Biochemist: The target is a bacterial FHA domain-containing protein, with this sequence: MNNSKQSSRLIGWLISYDLDALGKAYEIRAGRTLITSGNGDGRRTITISSSDLSAPHLAMNASAKHTLQVQDIFSEAGSFITRNGSSEEQPLSGPAEIKHGDWLRIGTKARFQLCLIDGPAR

The starting minibinder is: SLEEMLESLGKAFESNFEERVEKKRKKLEKELGGKDVEEELAEFKKKDKKLMKKWFKALKKMLRQ

Co-folded model of the target and the binder:
């Protein structure tokens, strides 16, 4: 873990087993981040090398109070949410808060589970 | 910065409009055989712009929180 490069609070991770069978974890830090298939040109981005994602695909706004809101950015394949404990997938048609344990599908293949660190205790 | 991100997203929105219009045009030509395609396409453009304006307003609000 390389904390010397970070200027914002770590609040959780998006974790997927669809990109690598052993799992891949993407840090979520407070601030604004774009999920994209394209180049991260120095802005806060999470690059997912899949032909099914748009560039950019999804916008995220994470707060230091450990909340995450997202909105699909007119992507070709869409973004979808399955709430923790539900079997029903719903399209993201506007801004939505994603909570701990919720599943987010970005494009046609990649599914991610959100893991949020429990509250900003300190 | 937020302003730079919003500008980039706005440009992406504008760029994708032409693509959505062409996809809708092709679908309408196939479904309607060319009849009244321009009228239906004009209505689609009007609704699409209104929806995307509403969508972008919501995006700006979400990103400013």
């Amino acid at each position: 873990m390389n904390n010397s490069k970070q200027s914002s609070r770590l609040i959780g991770w998006l974790i997927s087993y669809d990109l690598d069978a052993l799992g891949k974890a993407y840090e979520i830090r407070a601030g604004r981040t774009l999920i994209t298939s394209g180049n991260g040109d120095g802005r806060r981005t999470i690059t997912i090398s899949s032909s099914d994602l748009s560039a950019p695909h999804l916008a995220m706004n994470a707060s230091a109070k450990h909340t995450l809101q997202v909105q699909d950015i007119f992507s070709e394949a869409g973004s979808f949410i399955t709430r923790n404990g539900s079997s029903e997938e719903q399209p993201l048609s506007g801004p939505a808060e994603i909570k701990h344990g919720d599943w987010l599908r970005i494009g046609t293949k990649a599914r991610f589970q959100l893991c949020l660190i429990d509250g900003p205790a300190r | 910065s937020l302003e730079e991100m919003l500008e980039s997203l706005g440009k992406a929105f504008e760029s994708n409009f032409e693509e959505r219009v062409e996809k809708k045009r092709k679908k309408l030509e196939k479904e309607l055989g060319g009849k009244d395609v321009e009228e239906e396409l004009a209505e689609f453009k009007k609704k699409d712009k209104k929806l995307m304006k509403k969508w972008f307003k919501a995006l700006k609000k979400m990103l400013r929180q």

Structural biologist: Every structure and every effect on binding here comes from computation, not from experiment.

Biochemist: In the first round, is binding lost with p.Leu63Tyr?

Structural biologist: Yes, predicted binding declines, so the starting design stays. Leu63, late in the binder's second helix, rests against target Arg32, and its backbone hydrogen-bonds to Arg32 and Asn61. With tyrosine, no reliable complex emerges. The ring may be too bulky there.

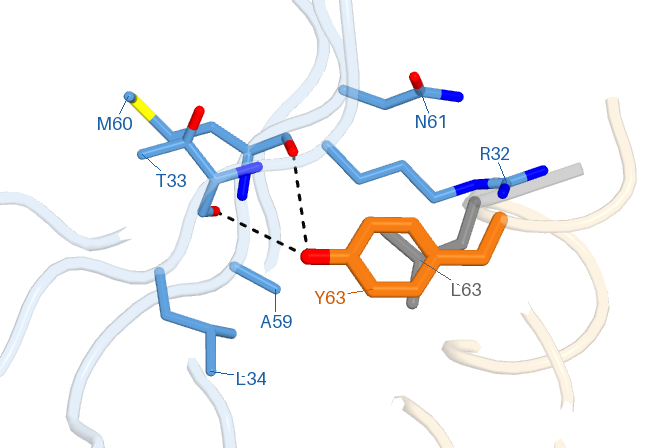
The substitution p.Leu63Tyr near target Arg32 and Asn61, with the old side chain gray, the new one orange and target residues blue. These views use one predicted model apiece and draw its polar contacts as dashes; the text follows the consensus of the predictions, so the two can differ.

Biochemist: Is binding better after p.Ala58Phe, or not?

Structural biologist: Not. It's predicted to be far worse, and we keep alanine. Binder Ala58, in the second helix, sits against Pro95 in a target loop. Phenylalanine leaves the binder's placement uncertain, suggesting there is little room.

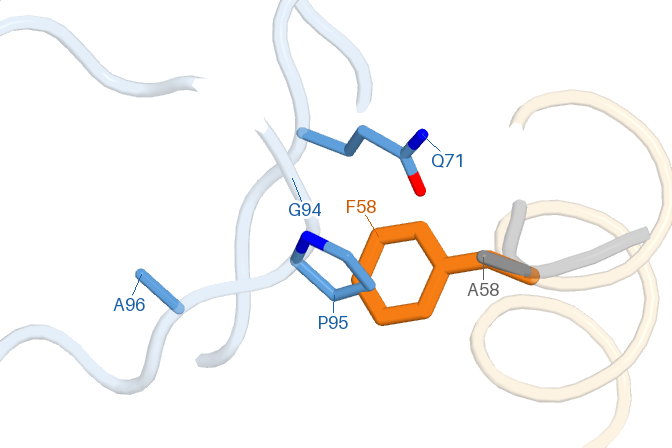
The substitution p.Ala58Phe, laid onto the earlier pose, near target Gln71 and Pro95.

Biochemist: If p.Leu63Phe + p.Arg64Phe + p.Gln65Ile were made, would binding suffer?

Structural biologist: Yes, modelled binding would suffer badly, so the set is dropped. Besides changing Leu63, it replaces binder Arg64, which grazes target Arg32 and Asn61, and the terminal Gln65, which lies against target Gln69. No convincing pose results, and I can't single out a cause.

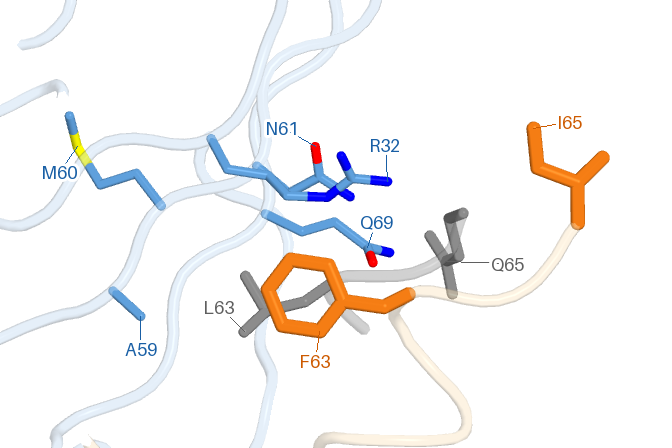
The substitutions p.Leu63Phe and p.Gln65Ile, laid onto the earlier pose, near target Arg32, Asn61 and Gln69.

Biochemist: Does p.Glu19Gln + p.Ala58Ser make the binder stickier?

Structural biologist: Yes, stickier in the prediction, and this becomes the best design so far. Glu19, in the binder's first helix, lies near the similarly charged target Glu76, while neutral glutamine makes no lasting contact. Binder Ser58 stays small and just brushes target Gln71 and Pro95. Relieved repulsion is plausible, but either substitution could be responsible.

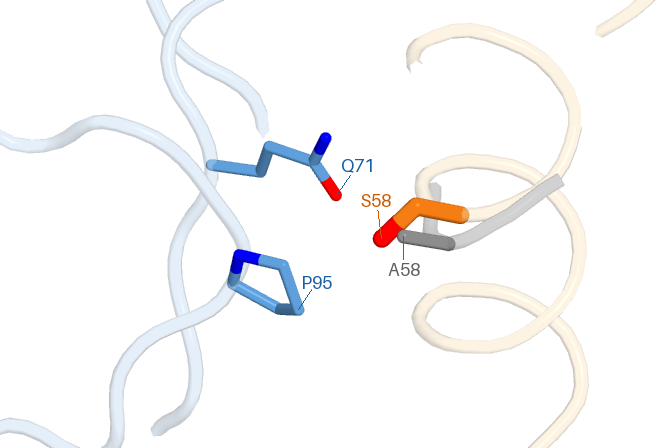
The substitution p.Ala58Ser beside target Gln71 and Pro95.

Biochemist: Is binding lost with p.Phe13Met?

Structural biologist: No, a large gain is predicted, making this the best design so far. In the first helix, Phe13 contacts target Ile73, whereas methionine reaches both Ile73 and Phe74. Binder Asn16 gains hydrogen bonds to the target backbone at Pro56 and Ile73, and binder Phe17 meets Phe74. The flexible side chain probably lets the helix settle better, outweighing the loss of binder Lys23's salt bridge to Glu76 and Leu63's bond to Asn61.

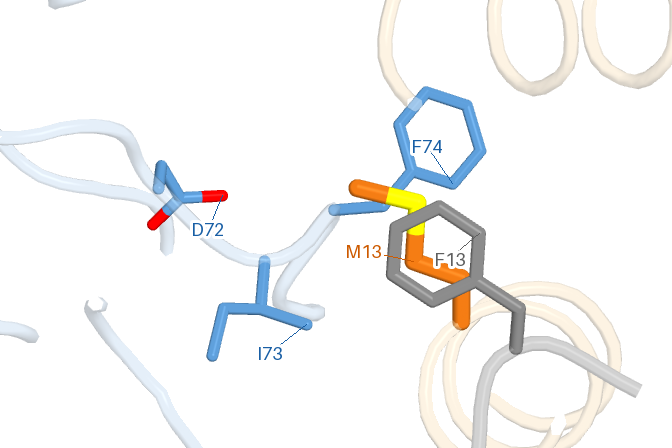
The substitution p.Phe13Met beside target Ile73 and Phe74.

Biochemist: Is binding better after p.Lys23Glu, or not?

Structural biologist: Not better; it's about unchanged in the model, so lysine stays. Both side chains lie against target Glu76 from the first helix. Glutamate brings like charges together, and binder Leu9 loses target Ile73, yet neither seems costly. Perhaps water screens the charges.

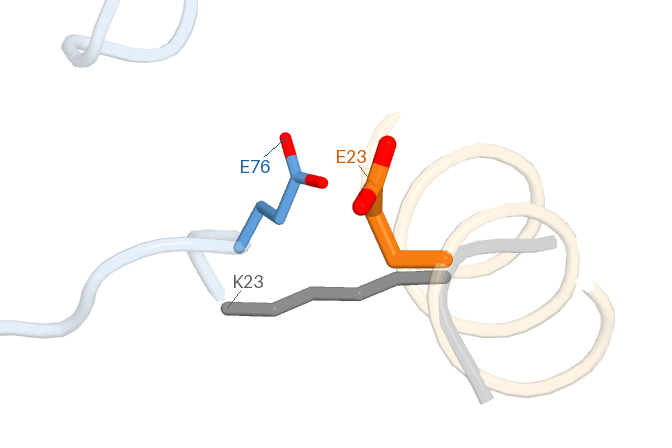
The substitution p.Lys23Glu beside target Glu76.

Biochemist: With p.Leu51His, would binding suffer?

Structural biologist: Yes, predicted binding would suffer greatly, so leucine remains. Either residue touches target Phe74 from the second helix, but with histidine, binder Asn16 loses its bonds to the target backbone and Phe17 leaves Phe74. New contacts, including the restored Lys23 salt bridge, don't compensate. Leucine's nonpolar shape may help seat both helices around Phe74.

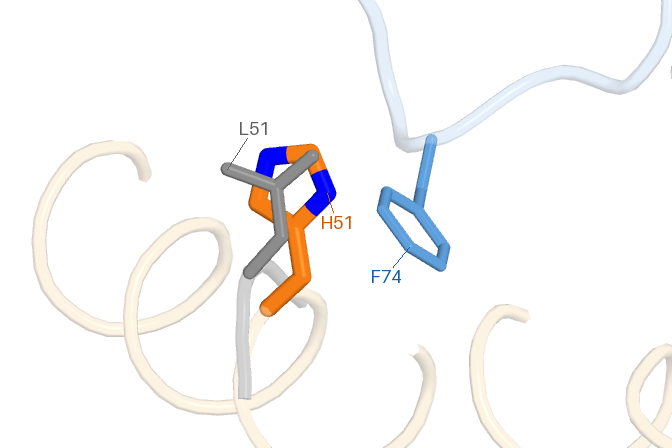
The substitution p.Leu51His beside target Phe74.

Biochemist: Does p.Ser8Leu + p.Leu51Glu make it stickier?

Structural biologist: No, it's computed to be less sticky and is set aside. In the first helix, Leu8 leans on target Arg43, which serine only skims. Binder Glu51 still touches target Phe74, but a charge is probably a poor partner for that ring. Binder Asn16 loses its bond to Pro56, and binder Trp55 trades a bond to Asp72 for one to Ser93. Neither substitution is isolated.

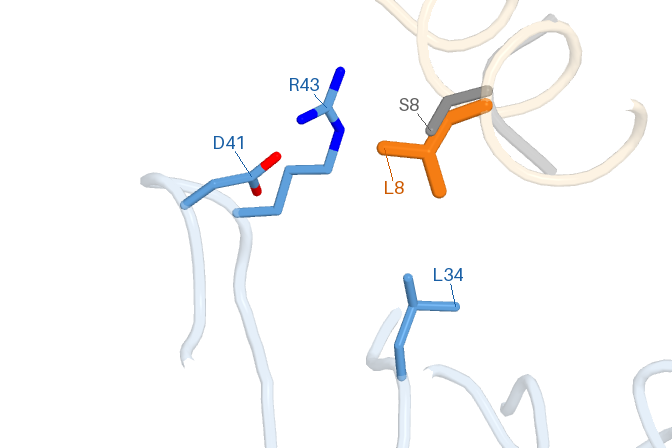
The substitution p.Ser8Leu near target Leu34 and Arg43.

Biochemist: Is binding lost with p.Leu2Ala + p.Trp55Met + p.Gln65Glu?

Structural biologist: Yes, modelled binding declines steeply, and none is kept. Binder Ala2 still touches target Arg32. In the second helix, Trp55 covers target Gln71, Phe74, Leu92 and Ser93 and bonds to Asp72's backbone. Methionine retains the backbone bond to Gln71 but otherwise lies against Ile73. Binder Glu65 lacks glutamine's hydrogen bond to target Gln69, and Asn16 again loses Pro56. Any of these could contribute.

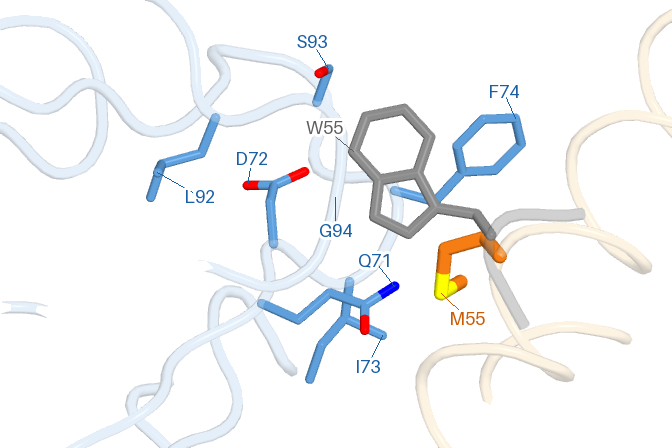
The substitution p.Trp55Met near target Gln71, Ile73, Phe74 and Ser93.

Biochemist: Is binding better after p.Ala12Met + p.Met62Gln + p.Arg64Leu, or not?

Structural biologist: Not. The prediction is much worse, so we discard them. Binder Ala12 sits against target Pro56, Arg64 scarcely reaches Arg32, and Met62 spreads over target Pro95 and the strand residues Ala59, Gln69, Val70 and Gln71. The variant has no trustworthy pose. Crowding at position 12 or polarity at 62 might explain it.

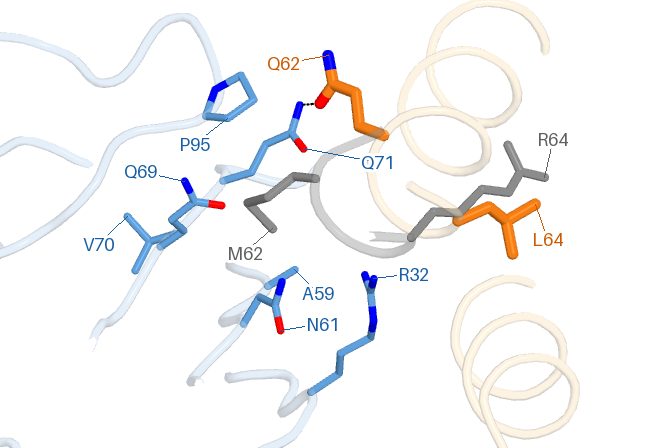
The substitutions p.Met62Gln and p.Arg64Leu near target Arg32, Ala59, Gln71 and Pro95.

Biochemist: If p.Phe17Glu were made, would binding suffer?

Structural biologist: No, it's expected to hold steady, and the best design so far stands. Glutamate touches target Phe74 from the first helix, as phenylalanine does, so an aromatic ring seems unnecessary here.

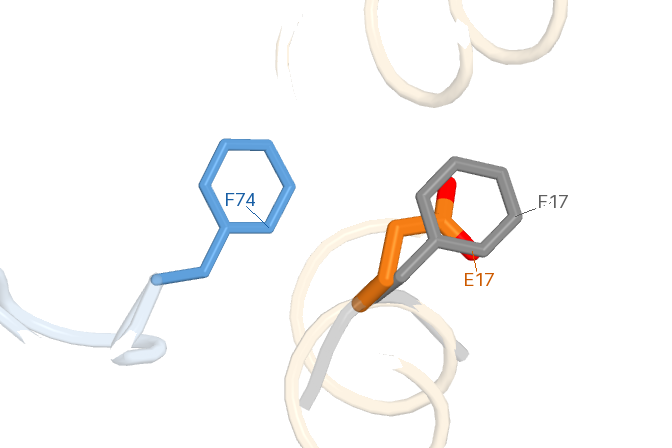
The substitution p.Phe17Glu beside target Phe74.

Biochemist: Does p.Phe17Val + p.Arg20Gln + p.Leu51Phe make it stickier?

Structural biologist: No, less sticky by prediction, so these go no further. All three binder positions still touch target Phe74. However, Arg20 also reaches Ser75 and Glu76 and bonds to Ser75's backbone, which the shorter glutamine doesn't. Binder Asn16 swaps its Pro56 bond for one to Phe74. Losing arginine's reach may matter, as may reshaping position 51.

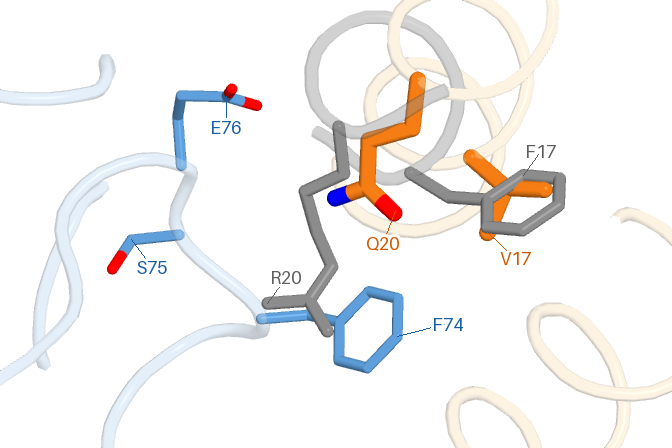
The substitutions p.Arg20Gln and p.Phe17Val near target Phe74, Ser75 and Glu76.

Biochemist: Is binding lost with p.Met5Ala + p.Ala12Arg?

Structural biologist: Yes, computed binding falls sharply, and the pair is dropped. Binder Arg12 adds hydrogen bonds to the target backbone at Ala55, Pro56 and Ile73, but the binder shifts. Position 5 moves from target Arg32 and Leu34 to Pro56, binder Leu9 leaves Leu34 and Ile73, and Met13 leaves Ile73. The new bonds apparently can't replace that nonpolar packing along the first helix.

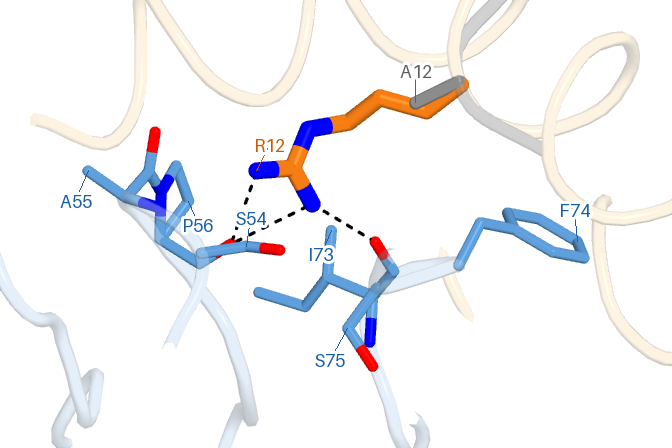
The substitution p.Ala12Arg near target Ala55, Pro56 and Ile73, with the old binder laid onto the new pose.

Biochemist: Is binding better after p.Leu63Ala, or not?

Structural biologist: Not. It's far worse in the model, so leucine stays. Binder Leu63 now nestles against target Arg32 and Ala59, and alanine yields no dependable pose. Since tyrosine also fares poorly, the site seems to need a medium-sized nonpolar side chain.

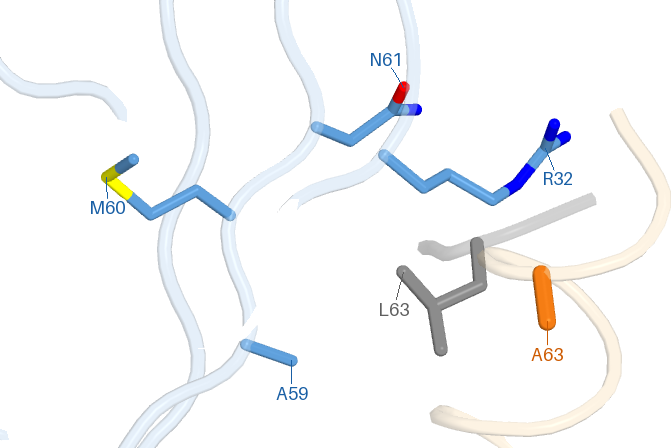
The substitution p.Leu63Ala near target Arg32 and Ala59.

Biochemist: With p.Leu59Phe + p.Leu63Tyr + p.Gln65Asn, would binding suffer?

Structural biologist: Yes, predicted binding would suffer heavily, and nothing carries forward. Binder Leu59 rests on target Gln71 and bonds to it through its backbone, while Gln65 bonds to target Gln69. The variant can't be placed with confidence. Tyr63 is unfavorable alone, so the other two are hard to judge.

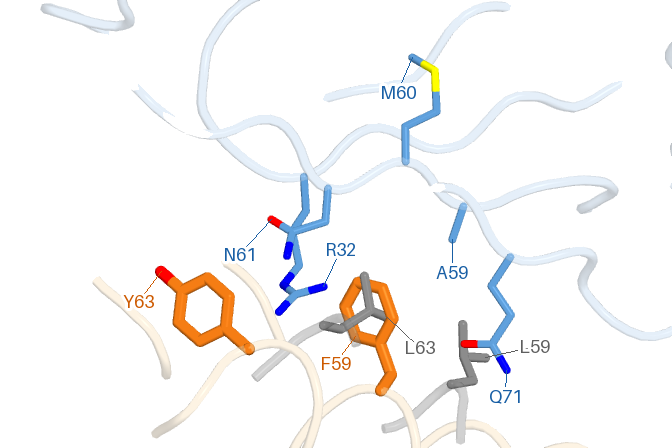
The substitutions p.Leu63Tyr and p.Leu59Phe near target Arg32, Ala59 and Gln71.

Biochemist: Does p.Gln19Glu + p.Glu40Arg make it stickier?

Structural biologist: No, the model makes it less sticky, so neither is kept. Binder Gln19 grazes target Ser54 and Glu76, whereas glutamate has no stable contact, nor does either residue at binder position 40. Binder Arg20 loses its packing against Ser75. Renewed repulsion from Glu76 is possible, but the contacts don't establish it.

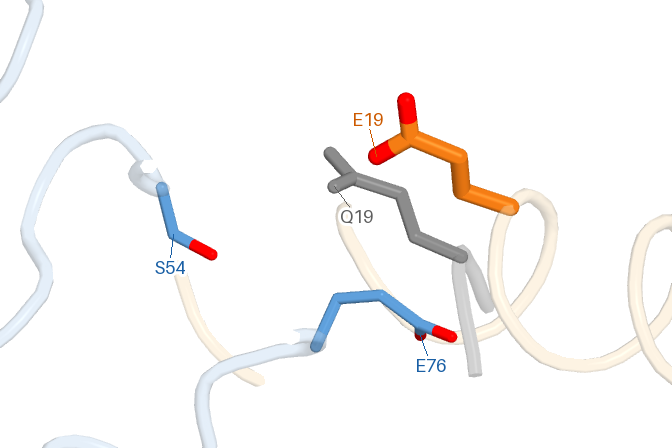
The substitution p.Gln19Glu near target Ser54 and Glu76.

Biochemist: Is binding lost with p.Leu2Ala + p.Gln19His?

Structural biologist: Yes, a large decline is predicted, and both are discarded. Binder Ala2 offers target Arg32 less surface than leucine, and His19 makes no persistent contact. Binder Asn16's bonds to the target backbone and Phe17's contact with Phe74 disappear, though the Lys23 salt bridge returns. Both sets containing Ala2 fare badly, which hints that leucine helps anchor the first helix.

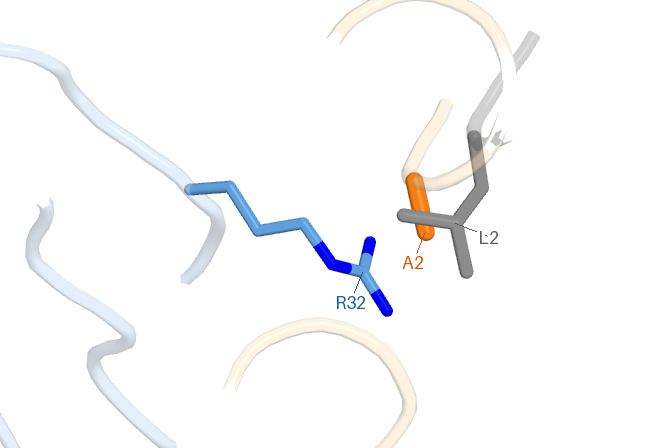
The substitution p.Leu2Ala beside target Arg32.

Biochemist: Is binding better after p.Phe17Gln + p.Met52Lys + p.Trp55Gln, or not?

Structural biologist: Better, yes, by prediction, and it becomes the best design so far. Binder Gln17 and Lys52 still touch target Phe74, presumably through their carbon chains. Gln55 gives up some of tryptophan's packing and its Asp72 bond, but keeps the Phe74 contact and the backbone bond to Gln71, and adds a bond to Ser93's backbone. Binder Met5 also reaches target Arg43, and Gln19 meets Glu76. Polar tips may suit this rim, though no substitution earns the credit alone.

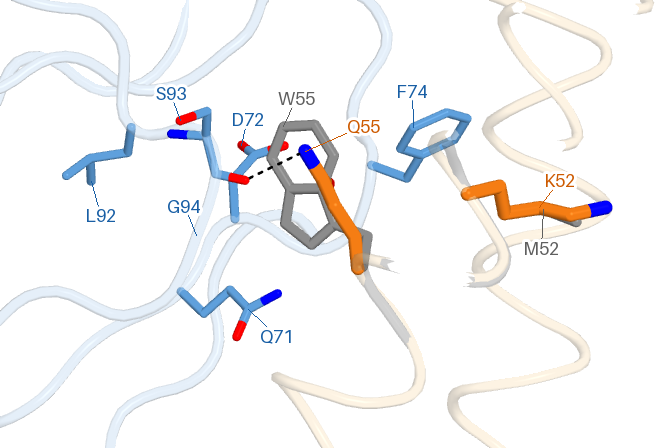
The substitutions p.Trp55Gln and p.Met52Lys near target Gln71, Phe74 and Ser93.

Biochemist: Which design is best overall?

Structural biologist: That last one, which has a confidently modelled interface and is predicted to bind far better than the start: SLEEMLESLGKAMESNQEQRVEKKRKKLEKELGGKDVEEELAEFKKKDKKLKKKQFKSLKKMLRQ

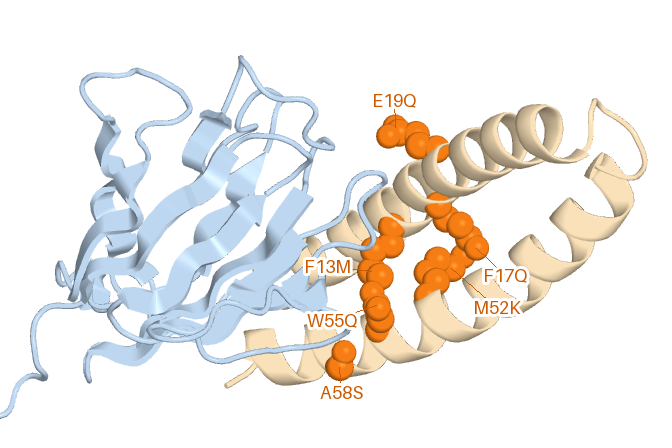
The whole final complex, with the target pale blue, the binder pale orange and side chains that differ from the start as orange spheres.

Biochemist: What does this target want from a binder?

Structural biologist: The predictions favor two helices gathered around target Ile73 and Phe74, with flexible Met13 and nonpolar Leu9 and Leu51. They favor binder Asn16 and Arg20 bonding to the target's loop backbone, and Leu2, Met5, Leu59, Met62 and Leu63 covering its strands. Binder positions 12 and 58 appear to need small side chains, while 17, 52 and 55 accept long polar ones, and glutamine seems to suit 19.

They disfavor a bulky ring at 58, enlarging or shrinking Leu63, replacing Leu51, and changes that cost Asn16 its bond to target Pro56. Extra hydrogen bonds or a salt bridge don't rescue predicted binding when that seating is disturbed.